# Side-chain changes in a minibinder against tRNA(adenine(34)) deaminase

The target was tRNA(adenine(34)) deaminase.

Target sequence: MDYMDEALKEAYEGIEKKHGGPFASVIVKDGKIIGRGHNKVLLNHDPTCHGEIEAIRDACKKTGSHDLSGAELYTTAEPCPMCLGAILWANISKVYYGCTIEDTDKIGFRDNKFYKIFSNRQSIAQEFEREKCLKLFEDYEKTNPDRY

Starting binder sequence: VSREERLARRLLRATRRELKARGVKRGNYANFEDQLLGQAARNLEDAAKRFARARRLARESDSPEARKEARLNREMARSSVQTARYFLRVLAEQ

Computed backbone of the complex, before any changes:
Amino acid sequence: MDYMDEALKEAYEGIEKKHGGPFASVIVKDGKIIGRGHNKVLLNHDPTCHGEIEAIRDACKKTGSHDLSGAELYTTAEPCPMCLGAILWANISKVYYGCTIEDTDKIGFRDNKFYKIFSNRQSIAQEFEREKCLKLFEDYEKTNPDRY
Amino acid sequence: VSREERLARRLLRATRRELKARGVKRGNYANFEDQLLGQAARNLEDAAKRFARARRLARESDSPEARKEARLNREMARSSVQTARYFLRVLAEQ
Repeated sequence: MDYMDEALKEAYEGIEKKHGGPFASVIVKDGKIIGRGHNKVLLNHDPTCHGEIEAIRDACKKTGSHDLSGAELYTTAEPCPMCLGAILWANISKVYYGCTIEDTDKIGFRDNKFYKIFSNRQSIAQEFEREKCLKLFEDYEKTNPDRY
Repeated sequence: VSREERLARRLLRATRRELKARGVKRGNYANFEDQLLGQAARNLEDAAKRFARARRLARESDSPEARKEARLNREMARSSVQTARYFLRVLAEQ
């Protein structure tokens, strides 16, 4: 099975229905597709609804877990920084992408520019009321919580 | 068995020993270091499977299609080894 063909089918559905940009992903574990999604930024009015995010949400819902260890992601275009972060949080082991981030830039999507901004991330976020927020962490630790 | 496959398998064995030594359980990784190590191991396992598949394809057929598929599997295996080595390098910097 060519998993990129399945991601492409997903992307074509999304643009045909005008849900968002031409981006989609499938998530595979043990030779089976366990989740899929396409860009729904315009449909849902949600800037986080990239194909990778939608596929991760779908896979986690279907498996009943936040943890996709052992899974691979096939995506039509190189992930932006947001989606790479989601992939790491999901414990996805490998990512295969078709188009490069430069190809994506040529059709008008800003993903490559966000990588540049992240080199100076301290310039766009400021620490504020740290002691109050540390109290929350101390109280959380007292509950002896599970981590993820 | 090629030299690159032997090196990948050696690295896999070392990575698995480290996972066992740390008591790392798959899933709900307790920290970033365990995640890096576990994902490195998964990538090396995939690489070993792909190298083995490439050898099987080359043994079973001389067709242009089989040769192309074998080459693709070796390329994907090399990519997985590179990903694993990157995770291990990041781990060493912790």

All structures and effects below were computed, and none was confirmed by experiment.

## 1. Tyr29 to Glu and Gln39 to Asn

The first variant changed the binder's Tyr29, in a loop, to Glu and Gln39, in helix 2, to Asn. The starting design had no reliable placement on the target, so its contacts were unknown. All told, the variant was predicted to bind more weakly. It could not be placed either, which left the decline unexplained, and the start remained the working design.

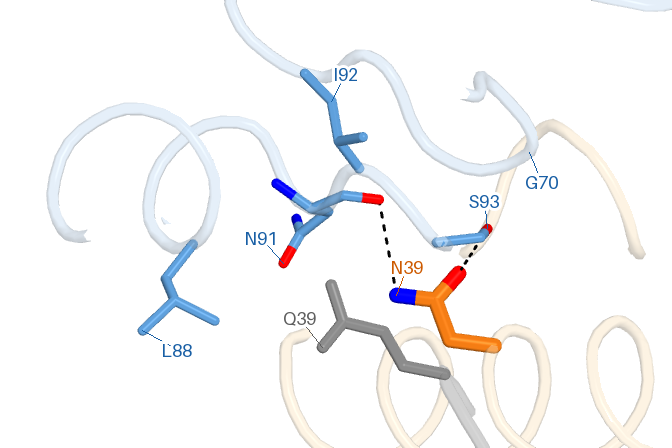
Gln39 to Asn is shown near target Leu88, Asn91 and Ser93, with the old side chain gray, the new one orange and target residues blue. Each close-up shows one of several predicted models, with close polar atoms joined by dashes; the text counts only contacts that most of the models share.

## 2. Thr83 to Ile

Binder Thr83, in helix 3 and without assignable contacts, became Ile. Predicted affinity decreased relative to the working design, and the change was dropped. The complex stayed uncertain, so no contact explained the result, though losing the hydroxyl may have mattered.

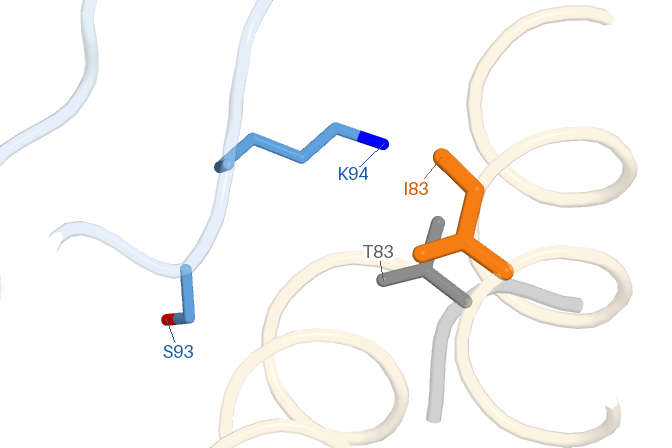
Thr83 to Ile is shown with target Ser93 and Lys94.

## 3. Gln35 to Asn

Changing Gln35 to Asn shortened an amide side chain in binder helix 2 whose partners were unknown. The model suggested that this loosened binding, so Gln35 stayed. No dependable pose emerged, and reduced reach was only a possible reason.

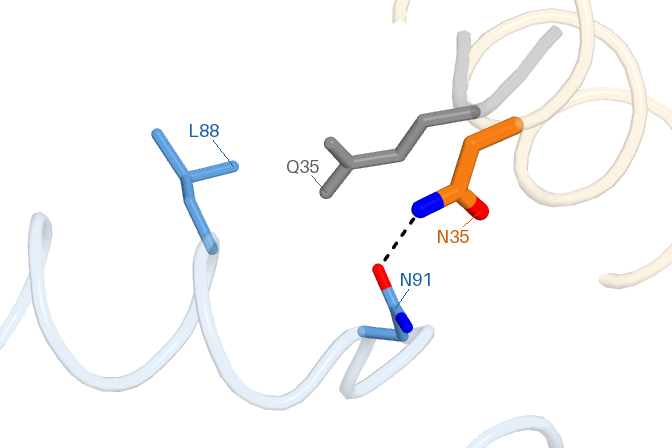
Gln35 to Asn is shown with target Leu88 and Asn91.

## 4. Gly27 to Arg and Asn43 to Ser

Binder Gly27, in a loop, became Arg, and Asn43, in helix 2, became Ser. Neither had known contacts. The takeaway was that predicted binding deteriorated, and both changes were discarded. With the placement still unresolved, the cause remained open.

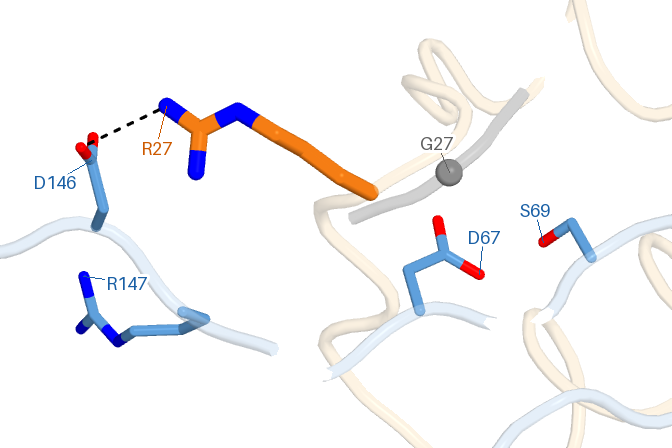
Gly27 to Arg is shown with target Asp67, Ser69, Asp146 and Arg147.

## 5. Gln39 to Leu and Arg42 to Ser

This variant changed Gln39 to Leu and Arg42 to Ser, both in binder helix 2 and both without defined partners. The modeled interface was far better, and the variant became the working design.

The binder now had a credible pose, with Leu39 resting against target Asn91 and Ser93, and Ser42 grazing target Gly70 and Ser93. Leucine may have supplied useful packing, or removing the long, positive arginine may have let the surfaces meet. Neither change was tested alone.

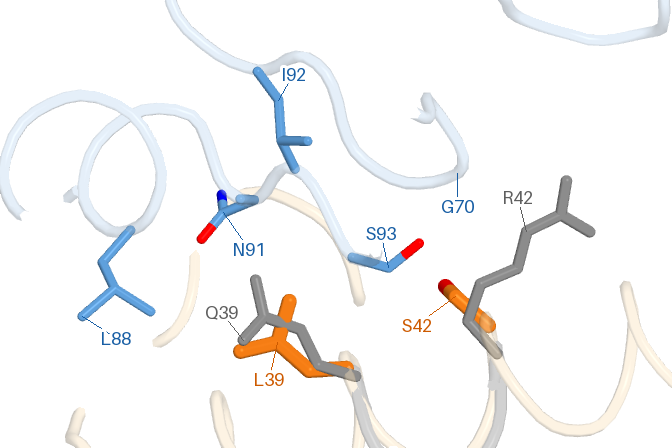
Gln39 to Leu and Arg42 to Ser are shown with target Gly70, Asn91 and Ser93.

## 6. Asn43 to Glu

Binder Asn43, which lay against target Ser93 and hydrogen-bonded to its backbone, became Glu. The effect on predicted binding was a large reduction, so Asn43 stayed. The variant could no longer be placed reliably. An amide can donate a hydrogen bond, whereas the longer, negative glutamate cannot, which perhaps made it a poor partner for that backbone.

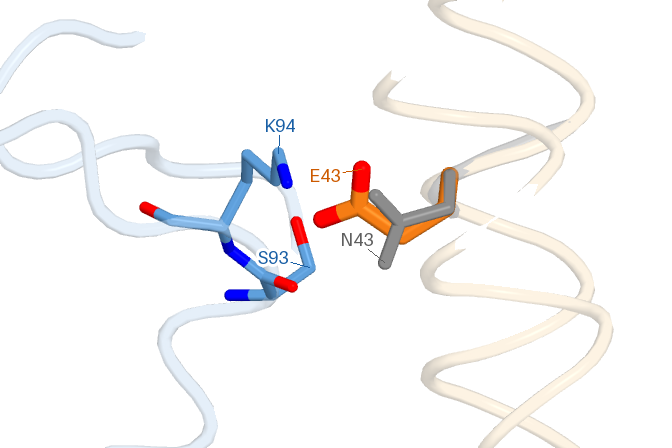
Asn43 to Glu is laid onto the working design's pose, beside target Ser93 and Lys94.

## 7. Tyr29 to Leu and Phe87 to Ser

Binder Tyr29, which packed against target Asn91, became Leu. Phe87, which brushed target Ser93 from helix 3, became Ser. Overall, the variant was expected to bind far more weakly and was set aside. Its position on the target became uncertain. Lost aromatic packing, at the interface or within the binder, was a plausible cause, but either change could have been responsible.

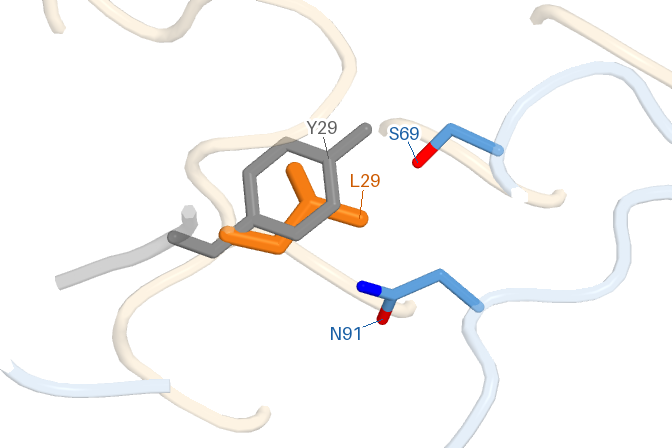
Tyr29 to Leu is shown with target Ser69 and Asn91.

## 8. Ser42 to Leu and Ser80 to Asp

Binder Ser42, lightly touching target Gly70 and Ser93, became Leu. Ser80 in helix 3, just reaching target Lys94 and Tyr96, became Asp. Computed affinity fell below that of the working design, and both serines stayed.

Leu42 packed against target Gly70 and Ser93, while Asp80 hydrogen-bonded to target Tyr96 but sat near the target's negative Glu72. Binder Asn28 and Arg50 gained hydrogen bonds, but Asn43 lost its packing and Lys49 its salt bridge. Charge repulsion and these losses may have outweighed the added contacts.

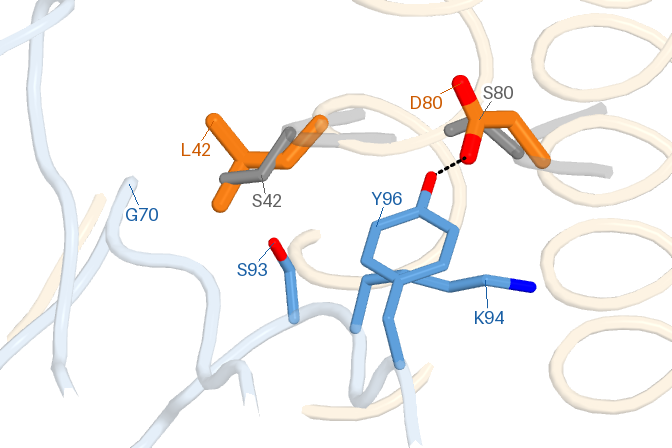
Ser42 to Leu and Ser80 to Asp are shown with target Gly70, Ser93, Lys94 and Tyr96.

## 9. Ser79 to Trp

Binder Ser79, which hydrogen-bonded to target Lys94 from helix 3, became Trp. The modeled complex pointed to looser binding, so Ser79 was retained. Trp79 leaned on target Tyr96 and bonded to Lys94 through its own backbone, while binder Leu39 lost its packing against target Ser93. The ring probably disturbed the fit while removing a useful hydroxyl.

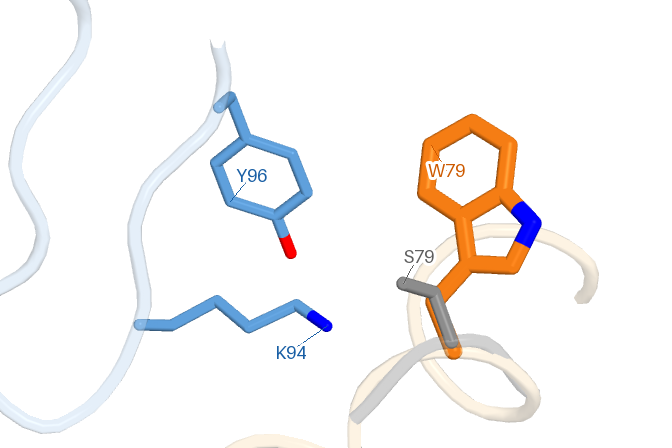
Ser79 to Trp is shown with target Lys94 and Tyr96.

## 10. Gln35 to Leu and Thr83 to Ser

Binder Gln35, hydrogen-bonded to target Asn91 and the Leu88 backbone, became Leu. Thr83, which packed against and hydrogen-bonded to target Lys94, became Ser. The upshot was a sharp deterioration in predicted binding, and neither change was kept.

No trustworthy pose remained. Leucine cannot make the amide's hydrogen bonds, and serine lacks threonine's methyl group for packing, so either loss could have contributed.

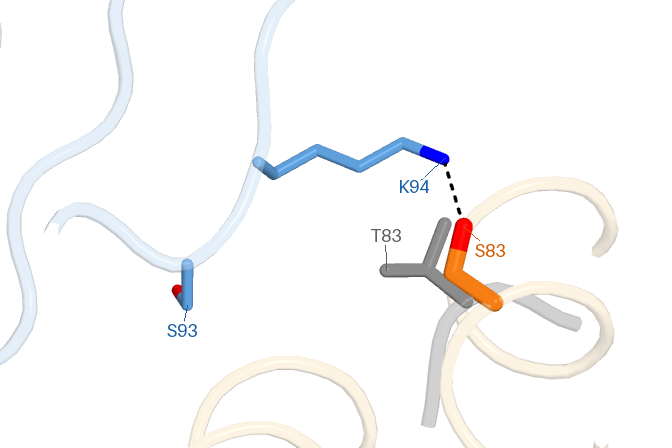
Thr83 to Ser is shown with target Ser93 and Lys94.

## 11. Ser42 to Phe and Lys49 to Leu

In binder helix 2, Ser42, skimming target Gly70 and Ser93, became Phe, and Lys49, salt-bridged to target Asp30, became Leu. The predicted interface was worse than that of the working design, which stood.

Phe42 lay against target Ser69, Gly70 and Ser93, but Leu49 found no lasting partner. Binder Leu39 and Asn43 stopped packing against target Ser93, and Arg50 lost its hydrogen bond to target Tyr74. Bulk at position 42 may have displaced the helix, though the missing salt bridge offered another explanation.

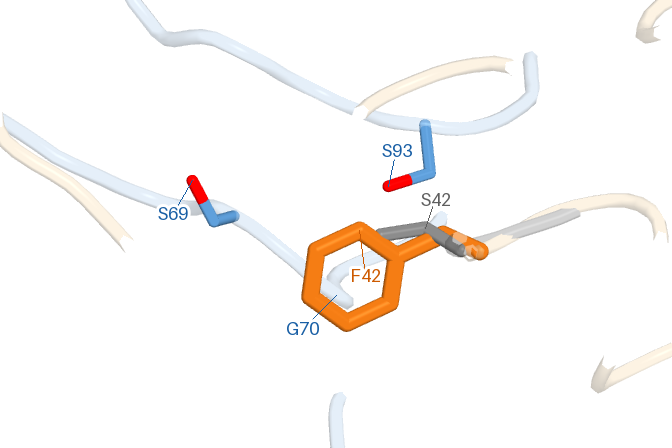
Ser42 to Phe is shown with target Ser69, Gly70 and Ser93.

## 12. Thr83 to Phe

Binder Thr83, with its hydrogen bond and packing against target Lys94, became Phe. The computed effect was a large reduction in binding, and Thr83 stayed.

Phe83 still packed against Lys94 but made no hydrogen bond. Binder Ser80 and the Met76 backbone gained bonds to that lysine, while Arg50 lost its bond to target Tyr74. Together with Thr83 to Ile, this suggested a preference for a small side chain bearing a hydroxyl.

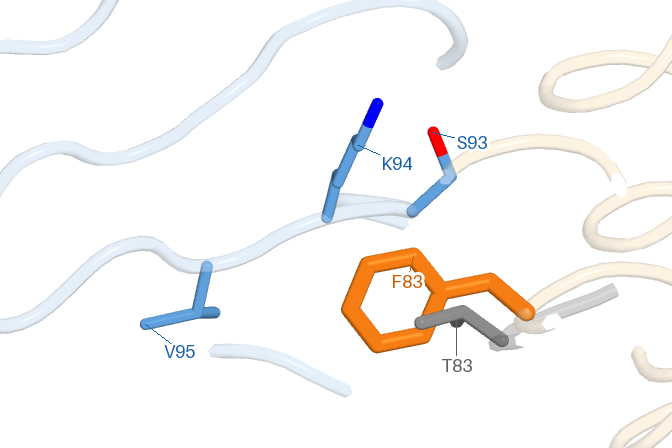
Thr83 to Phe is shown with target Ser93, Lys94 and Val95.

## 13. Asn73 to Leu

Binder Asn73, in helix 3 with no persistent target contact, became Leu. All told, the variant was predicted to bind more strongly, and it became the working design. Leu73 had no lasting target partner either, so contacts did not explain the gain. Leucine favors helices more than asparagine does and may have steadied the binder's fold.

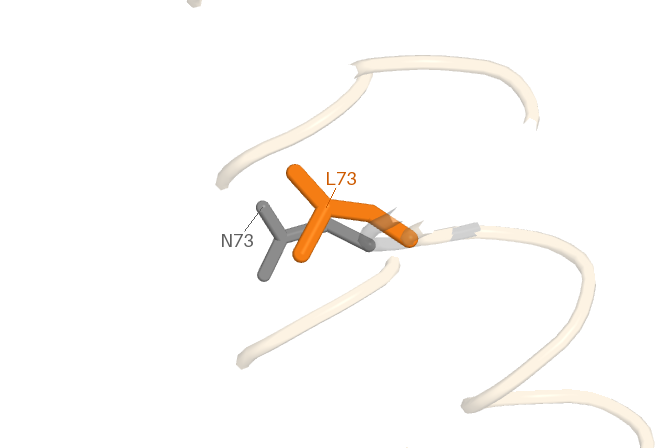
Asn73 to Leu is shown with no target residue close enough to draw.

## 14. Ser42 to Asp and Asp46 to Thr

In binder helix 2, Ser42, in faint contact with target Gly70 and Ser93, became Asp. Asp46, close to the like charge of target Glu72, became Thr. Predicted affinity increased, and both changes joined the working design.

Asp42 fitted against target Gly70 and hydrogen-bonded to its backbone, Thr46 only brushed Glu72, and the backbone of binder Asn28 gained a bond to target Asp67. The new bonds, relief of repulsion, or both could have accounted for the gain.

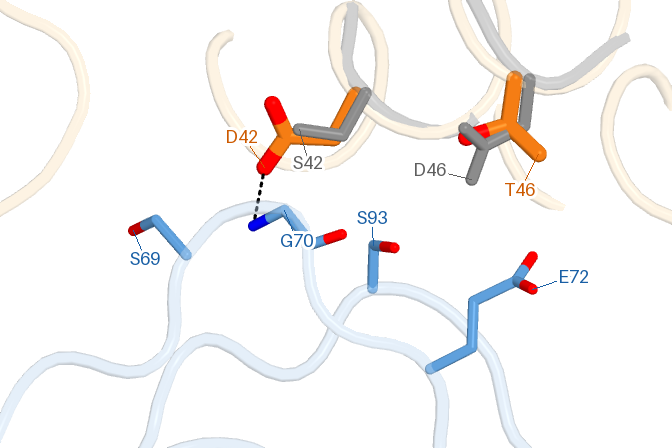
Ser42 to Asp and Asp46 to Thr are shown with target Ser69, Gly70, Glu72 and Ser93.

## 15. Thr46 to His and Lys49 to Tyr

Binder Thr46, grazing target Glu72, became His. Lys49, by now only just touching target Asp30, became Tyr. The modeled complex suggested essentially unchanged binding, and the working design was kept.

His46 packed against Glu72 and hydrogen-bonded to the backbone of target Gly70. Tyr49 made no consistent target contact, and binder Arg50 lost its bond to target Tyr96. Gains and losses may have canceled.

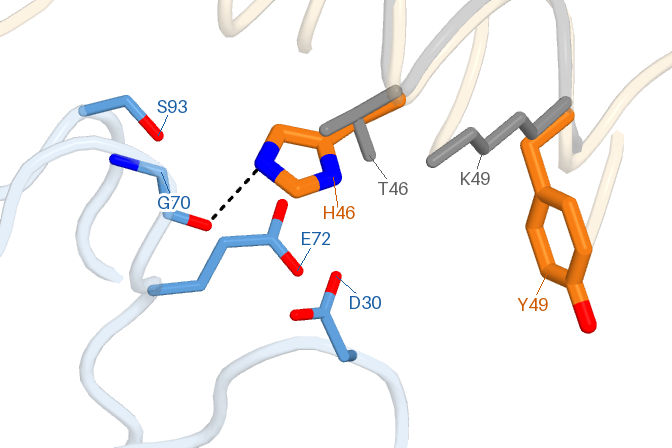
Thr46 to His and Lys49 to Tyr are shown with target Asp30, Gly70, Glu72 and Ser93.

## 16. Ala30 to Leu

Binder Ala30, a loop residue in light contact with target Arg147, became Leu. The takeaway was that predicted binding held steady, so Ala30 stayed. Leu30 packed against Arg147, but binder Arg50 lost its bond to target Tyr96, possibly offsetting any benefit.

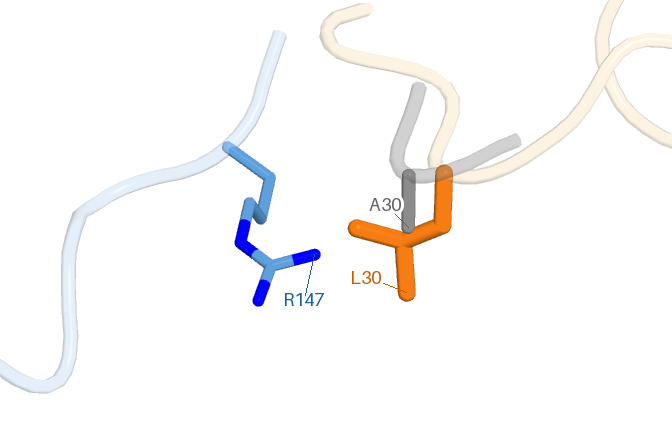
Ala30 to Leu is shown with target Arg147.

## What the predictions favored

The best design was variant 14, predicted to bind far better than the start and with a confidently modeled interface. It carried Gln39 to Leu, Arg42 to Asp, Asp46 to Thr and Asn73 to Leu.

Final binder sequence: VSREERLARRLLRATRRELKARGVKRGNYANFEDQLLGLAADNLETAAKRFARARRLARESDSPEARKEARLLREMARSSVQTARYFLRVLAEQ

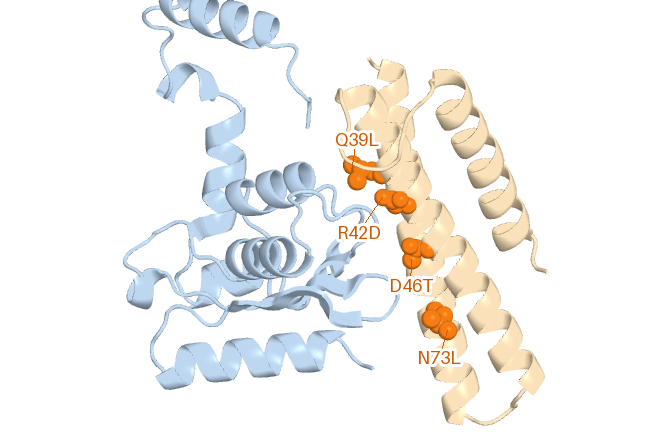
The final complex is shown with the target pale blue, the binder pale orange and side chains differing from the start as orange spheres.

In binder helix 2, the predictions favored polar side chains matched to the target's backbone: Gln35 to Leu88, Asp42 to Gly70 and Asn43 to Ser93. Nonpolar Leu39 packed against target Asn91 and Ser93, while positive Arg50 paired with target Glu72 and hydrogen-bonded to Tyr74 and Tyr96. From the binder's loop, Asn28 bonded to target His66 and Asp67, and aromatic Tyr29 covered target Asn91. In helix 3, the small hydroxyl side chains of Ser79 and Thr83 engaged target Lys94, Met76 lay against target Tyr74 and Tyr96, and Leu73 appeared to help indirectly.

The predictions disfavored Asn at binder position 35, Glu at 43, Trp at 79, and Ile or Phe at 83. Less certainly, because the evidence came from paired changes, they argued against bulk at 42, acids at 46 or 80 near target Glu72, and removing the ring at 29.